The target is the CRISPR-associated protein Csx16 from Betaproteobacteria.

Target sequence: MTTYFVSRHTGAIEWIKQQPQWQIDEFTQHLDVTRIQAGDMVLGTLPLHLAAEVCSRGAKFYFGAVLD

Starting nanobody, numbered sequentially along the chain: QVQLVESGGGLVQAGGSLRLSCAVSGRTSSVFFSGWFRQAPGKEREFVAGINSGSGKTYVADSAKGRFTISRDNAKNSVYLQMDSLKPEDTALYYCAADAKEWDTRLDRYVPVDYWGQGTQVTVSS

Here is the predicted structure of the unmutated complex.
């Protein structure tokens, strides 16, 4: 299981790196959905059609409103 | 640019059914994907179902497969979520959401922009 944090805002990525409550394996501005495997978790912001693709691959997507 | 208004939520007994509606207005031709997320108390907002405007391909989260069906009525600019065999764990605030392509003058290209409704409450009693 790999946990991704995805955001196009570099400030959001820097902020989440400093939050000890989150165990994030990869940080990216642009998620390559072809890398997603069943059981993975994706947090952050994606266009909705990509969130749907993440879920179709057996992962969970949580819309992270931590940085709106 | 785009407005989304959900309706159809309510209280239902386990095993029951509800149909959620999302009325889409504004620049509706720019919408290329629409769907539903839900948020239970104390949890993050999770993807439930979505539909591509062009291809008509549908996506349903594993927790809802076989129970929920998403559909679109282009003439009414509306998106529907038919929820059958409801369980107490389906209790949540359900949000309609849409991707639209919008011109970005800074990048000189079309980019996706997300729109969200205010949510409609679904409560499933045991």
């Amino acid at each position: 299981m790999t946990t991704y944090f995805v955001s196009r805002h570099t400030g959001a990525i820097e902020w989440i790196k400093q939050q000890p409550q989150w165990q994030i394996d990869e940080f990216t501005q642009h998620l390559d959905v072809t890398r997603i495997q069943a059981g993975d978790m994706v947090l952050g912001t994606l266009p909705l059609h990509l969130a749907a693709e993440v879920c179709s691959r057996g992962a969970k997507f949580y819309f992270g409103a931590v940085l709106d | 640019q785009v407005q989304l208004v959900e309706s159809g939520g309510g209280l239902v007994q386990a095993g029951g059914s509800l149909r959620l509606s999302c009325a889409v207005s504004g620049r509706t031709s720019s919408v290329f994907f629409s769907g539903w997320f839900r948020q239970a108390p104390g949890k993050e907002r999770e993807f439930v179902a979505g539909i591509n405007s062009g291809s008509g391909k549908t996506y349903v989260a594993d927790s809802a497969k076989g129970r929920f069906t998403i559909s679109r009525d282009n003439a009414k600019n509306s998106v529907y979520l038919q929820m059958d065999s409801l369980k107490p764990e389906d209790t949540a605030l359900y949000y309609c959401a849409a991707d639209a392509k919008e011109w970005d003058t800074r990048l000189d290209r079309y980019v996706p922009v997300d729109y969200w409704g205010q949510g409609t409450q679904v409560t499933v009693s045991s």

All structures here are computer models, and all binding effects are predicted from them rather than measured.

Problem: With the starting nanobody as the baseline, what does F32L+F33L+D99P do in the binding loops CDR1 and CDR3?

Solution: Predicted binding is weaker. In the baseline, binder F32 and F33 rest against target H49, and F33 also reaches target L48 and A52. Binder D99 hydrogen-bonds to the backbone of target L48 and H49 and to the H49 side chain. Proline cannot make those bonds, but the design has no reliable pose, and no single change can be blamed.

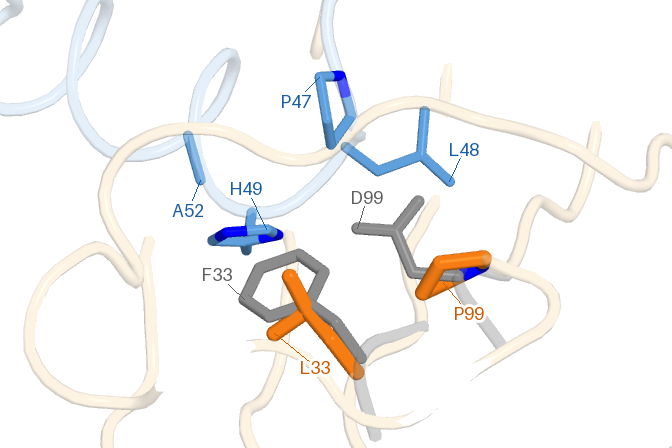
D99P and F33L are overlaid on the baseline pose near target P47, L48, H49 and A52, with old side chains gray, new ones orange and target residues blue. These views use one predicted model apiece and draw its polar contacts as dashes; the text follows the consensus of the predictions, so the two can differ.

Problem: How does A98K in CDR3 fare?

Solution: Predicted affinity is about the same, so the baseline stays. Alanine only grazes target L48, and the much longer lysine does no more.

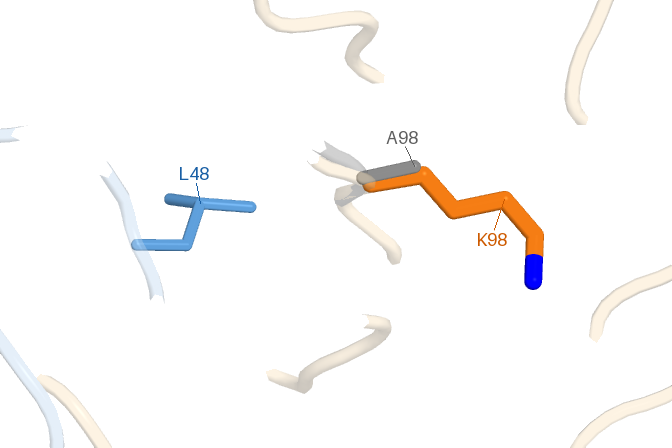
A98K is shown beside target L48.

Problem: What happens when F32E puts an acid into CDR1?

Solution: The modelled interface holds roughly level, and the change is not kept. Glutamate gives up the ring's packing on target H49, and binder D99 loses its hydrogen bond to that side chain. Neither contact appears essential.

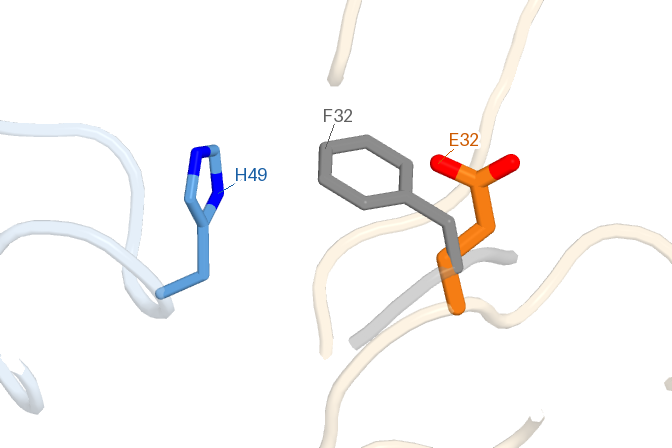
F32E is shown with target H49.

Problem: What about an acid in CDR2, with Y59D?

Solution: This change is expected to reduce affinity. The tyrosine lies against target A52 and S56 and hydrogen-bonds to target E53, whereas the new design cannot be placed with confidence. Aspartate offers less packing surface and may be repelled by E53.

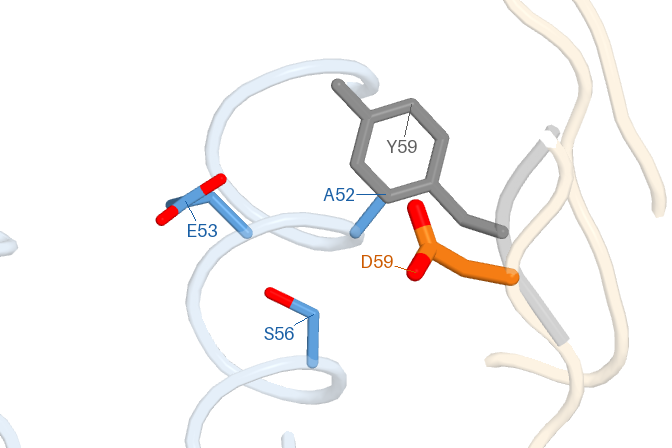
Y59D is shown with target A52, E53 and S56.

Problem: What comes of adding hydroxyl groups to CDR1 and CDR3 through F33Y+A98S?

Solution: The modelled interface deteriorates, leaving no dependable pose. Both original residues lie near target L48, whose nonpolar surface may be a poor neighbour for a hydroxyl, though the two effects cannot be separated.

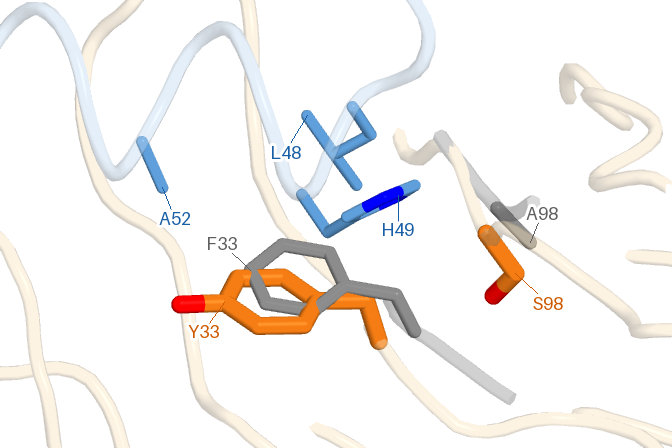
F33Y+A98S is shown near target L48, H49 and A52.

Problem: How does F33S+Y59F+D99Q, spanning all three loops, compare?

Solution: Predicted affinity decreases, and the binding position becomes uncertain. Serine removes the ring beside target L48, phenylalanine lacks the hydroxyl that bonded to target E53, and glutamine removes the charge beside the target backbone. Any of these could contribute.

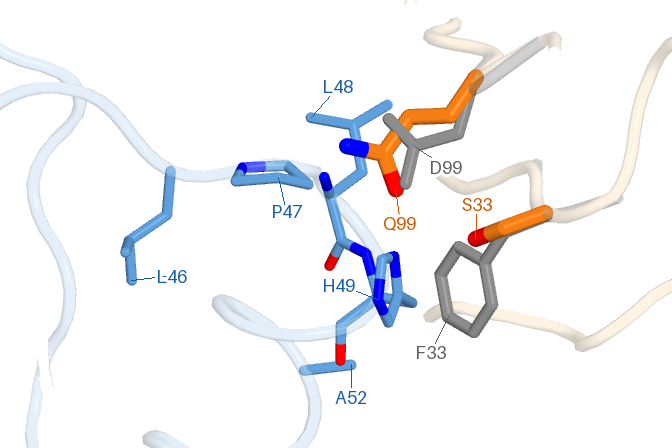
D99Q and F33S are overlaid on the baseline pose near target L46, P47, L48, H49 and A52.

Problem: What does F32H+F33M+D99W do in CDR1 and CDR3?

Solution: Predicted binding is weaker, with no trustworthy pose. Bulky tryptophan cannot accept hydrogen bonds from the backbone of target L48 and H49 as aspartate can. That is a plausible cause, although the CDR1 changes may share in it.

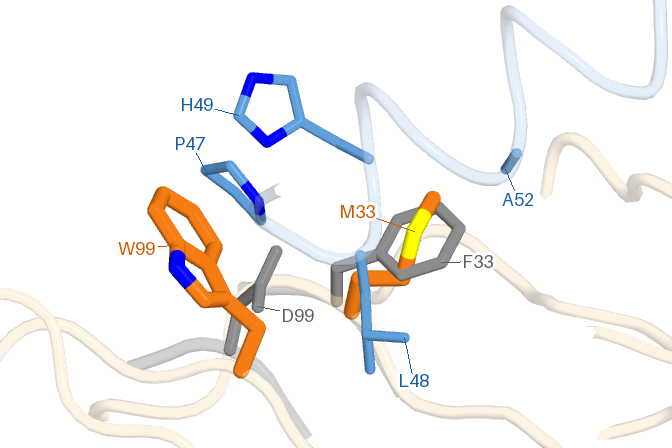
D99W and F33M appear with target P47, L48, H49 and A52.

Problem: What if D99N is made alone, swapping the CDR3 acid for its amide?

Solution: Predicted affinity falls, and no convincing complex emerges. Asparagine is about the size of aspartate but neutral. This suggests that the backbone NH groups of target L48 and H49, at the start of a helix, favor a negatively charged partner.

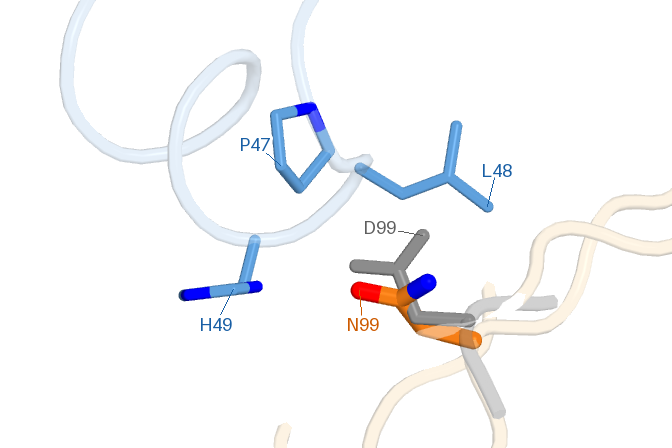
D99N appears with target P47, L48 and H49.

Problem: How does Y59T in CDR2 fare?

Solution: Predicted binding is essentially unchanged, and the baseline stays. Threonine loses the hydrogen bond to target E53 but still touches target A52 and S56 and adds C55. A small neutral residue apparently suffices, so Y59D probably suffers more from its charge than from the missing ring.

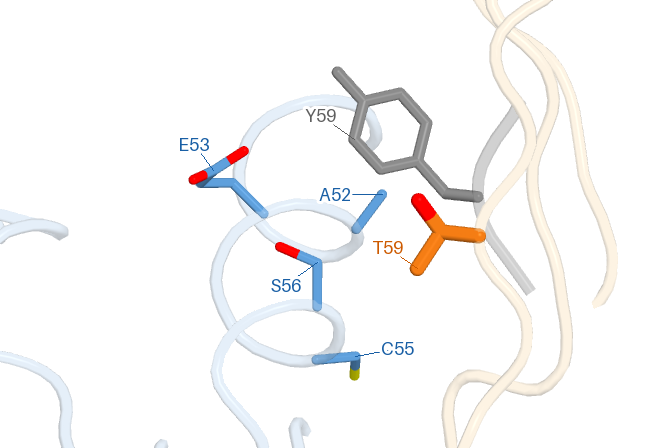
Y59T appears with target A52, E53, C55 and S56.

Problem: What follows when F32M+F33L+Y59M replaces three rings in CDR1 and CDR2?

Solution: The modelled interface deteriorates. The rings line the target helix from L48 to S56. Their replacements are hydrophobic too, yet yield no reliable pose, so shape may matter as well.

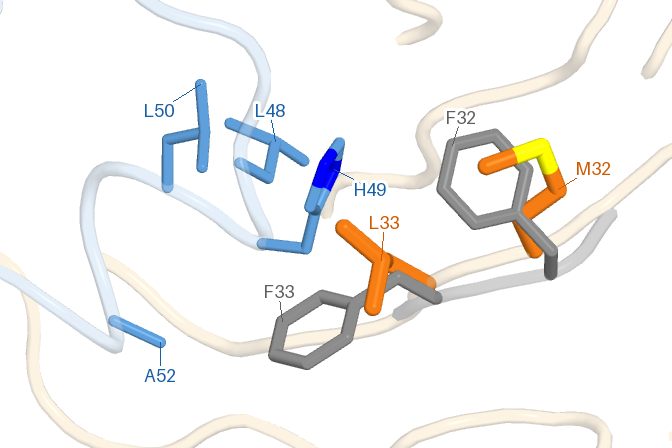
F33L and F32M are overlaid on the baseline pose near target L48, H49, L50 and A52.

Problem: What does F33L+K57Y+Y59H do in the same two loops?

Solution: The combination is expected to reduce affinity. Binder K57 only brushes target E53, while binder F33 and Y59 both contact target A52. Every design containing F33L does worse, but it is never tried alone, and this pose is too uncertain to reveal a cause.

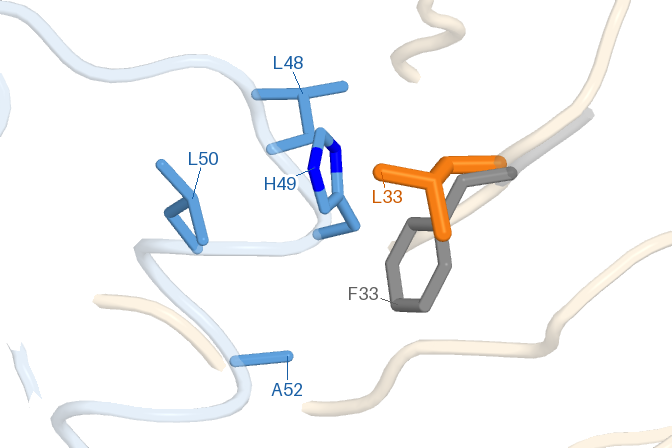
F33L is overlaid on the baseline pose near target L48, H49, L50 and A52.

Problem: What happens when D114N neutralizes an acid late in CDR3?

Solution: Predicted binding is stronger, and this design becomes the baseline. Aspartate only skims target L46, P47 and L48, whereas asparagine settles against L48. A neutral amide is probably easier to bury beside these nonpolar residues. Binder Y59 loses its hydrogen bond to target E53, again suggesting that the bond is dispensable.

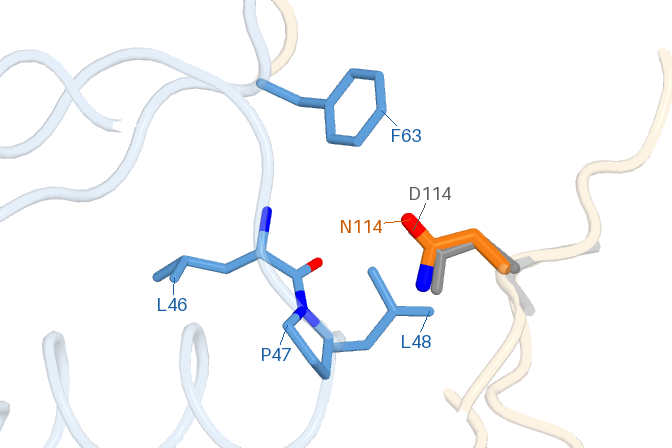
D114N is shown with target L46, P47, L48 and F63.

Problem: With D114N carried forward, how does F32Q+F33N+P112L in CDR1 and CDR3 compare?

Solution: Predicted affinity decreases sharply, and the design finds no credible pose. Polar amides replace the rings that cover target L48, H49 and A52, while leucine replaces a rigid proline resting on target P47. Lost packing or an altered loop shape could be responsible.

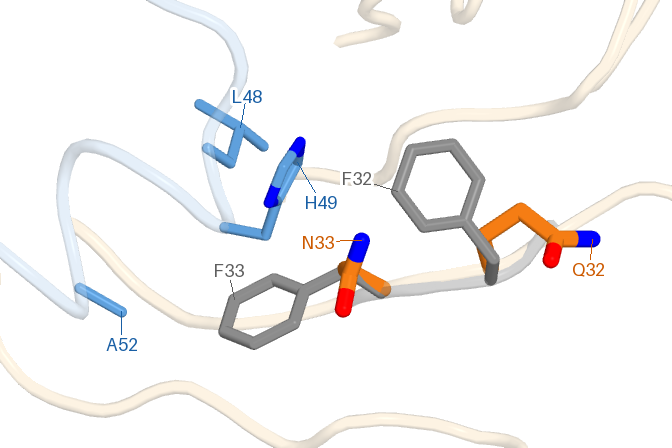
F33N and F32Q are overlaid on the baseline pose near target L48, H49 and A52.

Problem: What does A98P+D99N+R106I, all within CDR3, do?

Solution: The modelled interface deteriorates greatly, and its geometry is unresolved. In the baseline, binder A98 hardly reaches the target and R106 makes no lasting contact. D99N is the natural suspect, given its effect alone, although proline could also distort the loop.

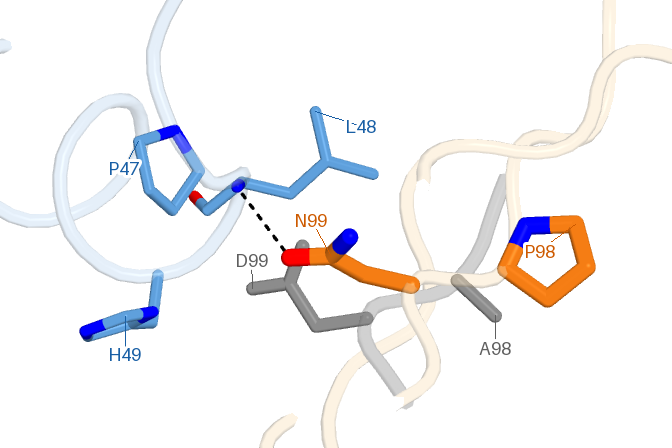
D99N and A98P appear with target P47, L48 and H49.

Problem: How does F32L+F33M, confined to CDR1, fare?

Solution: Predicted binding is much weaker. Both rings that meet target H49 are gone, and the nanobody cannot be placed reliably even with its D99 intact. Hydrophobic character alone seems insufficient in this loop.

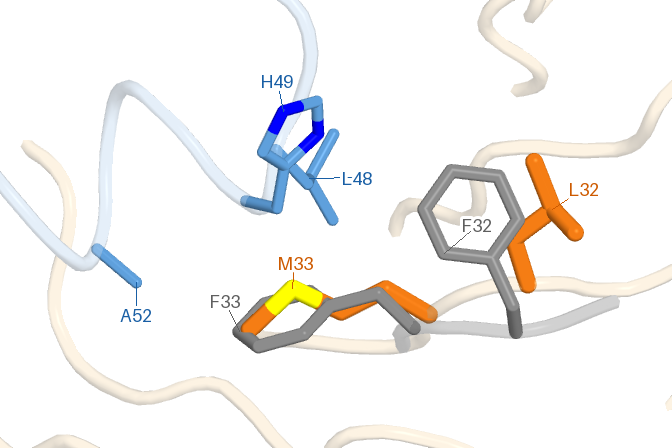
F33M and F32L appear with target L48, H49 and A52.

Problem: What happens when F33V+D99E shortens a CDR1 side chain and lengthens one in CDR3?

Solution: The modelled interface improves, and both changes join the baseline. Valine keeps contact with target L48 and H49 but gives up A52. Glutamate preserves the backbone hydrogen bonds, and also packs against and bonds to the side chain of target H49.

Elsewhere, binder N114 gains a hydrogen bond to the backbone of target L46, binder F47 meets target F61, and target L48 trades contact with binder W116 for binder A97. The smaller valine may make room for the longer acid, but neither change is tested alone.

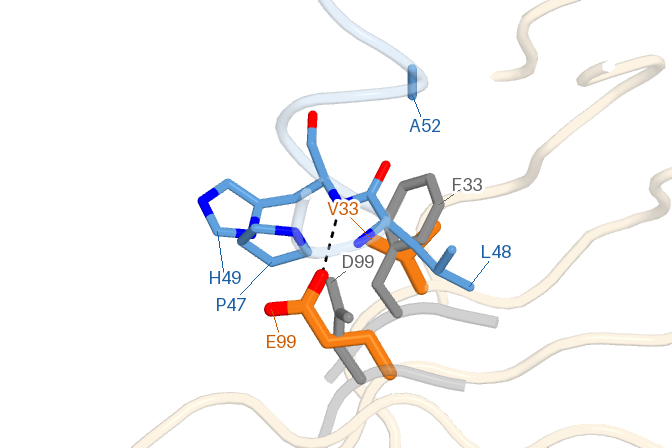
F33V+D99E is shown with target P47, L48, H49 and A52.

Problem: What does G54Y+A100R+D108G do in CDR2 and CDR3?

Solution: These changes are expected to enhance affinity and are kept. None of the three positions holds a steady target contact before or after, and binder E99 stops packing against target P47. The contacts do not explain the gain.

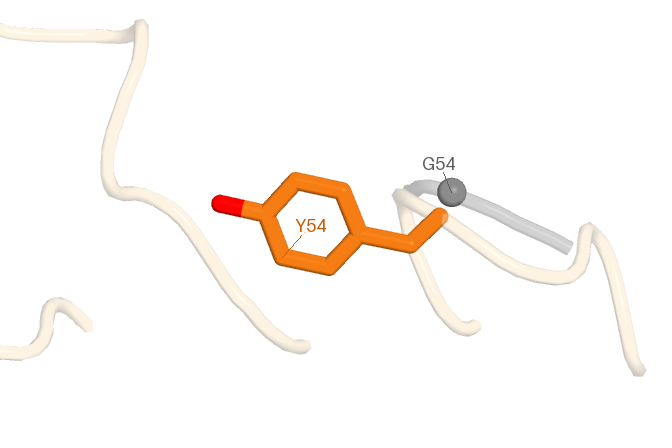
G54Y is shown with no target residue near enough to draw.

The best design overall is F33V+G54Y+D99E+A100R+D108G+D114N. Its predicted binding is far stronger than that of the starting nanobody, though confidence in the modelled interface is moderate.

Final sequence: QVQLVESGGGLVQAGGSLRLSCAVSGRTSSVFVSGWFRQAPGKEREFVAGINSYSGKTYVADSAKGRFTISRDNAKNSVYLQMDSLKPEDTALYYCAAERKEWDTRLGRYVPVNYWGQGTQVTVSS

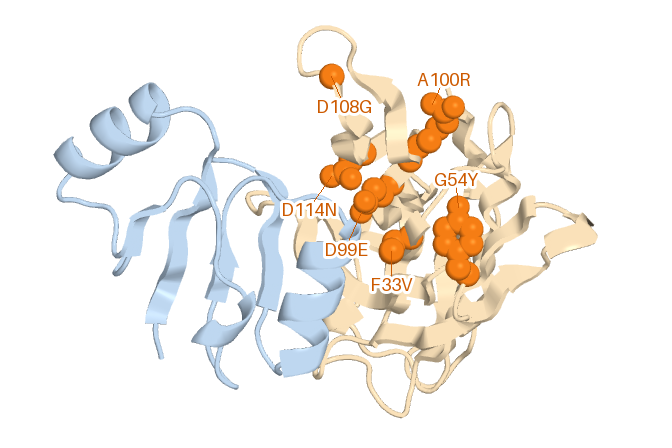
The whole final complex has the target in pale blue, the binder in pale orange and the side chains that differ from the start as orange spheres.

Against this target, the predictions favor an acid at binder position 99, facing the backbone of target L48 and H49. The best version pairs glutamate there with valine at binder position 33. At binder position 114 they prefer neutral asparagine, which in the final model lies against target L48 and bonds to the backbone of target L46 and L48. Binder position 59 accepts tyrosine or threonine against target A52 and S56.

The framework, never varied here, supplies much of the remaining modelled interface. Binder R45 and F47 pair backbone to backbone with target F63 and F61, respectively, while the rings of binder F37, F47 and W116 cover a patch that includes target L48, F61 and F63.

The predictions argue against removing the charge at binder position 99, placing aspartate at 59, or replacing the rings at 32 and 33 together, even though each ring can be given up in a design that keeps the other.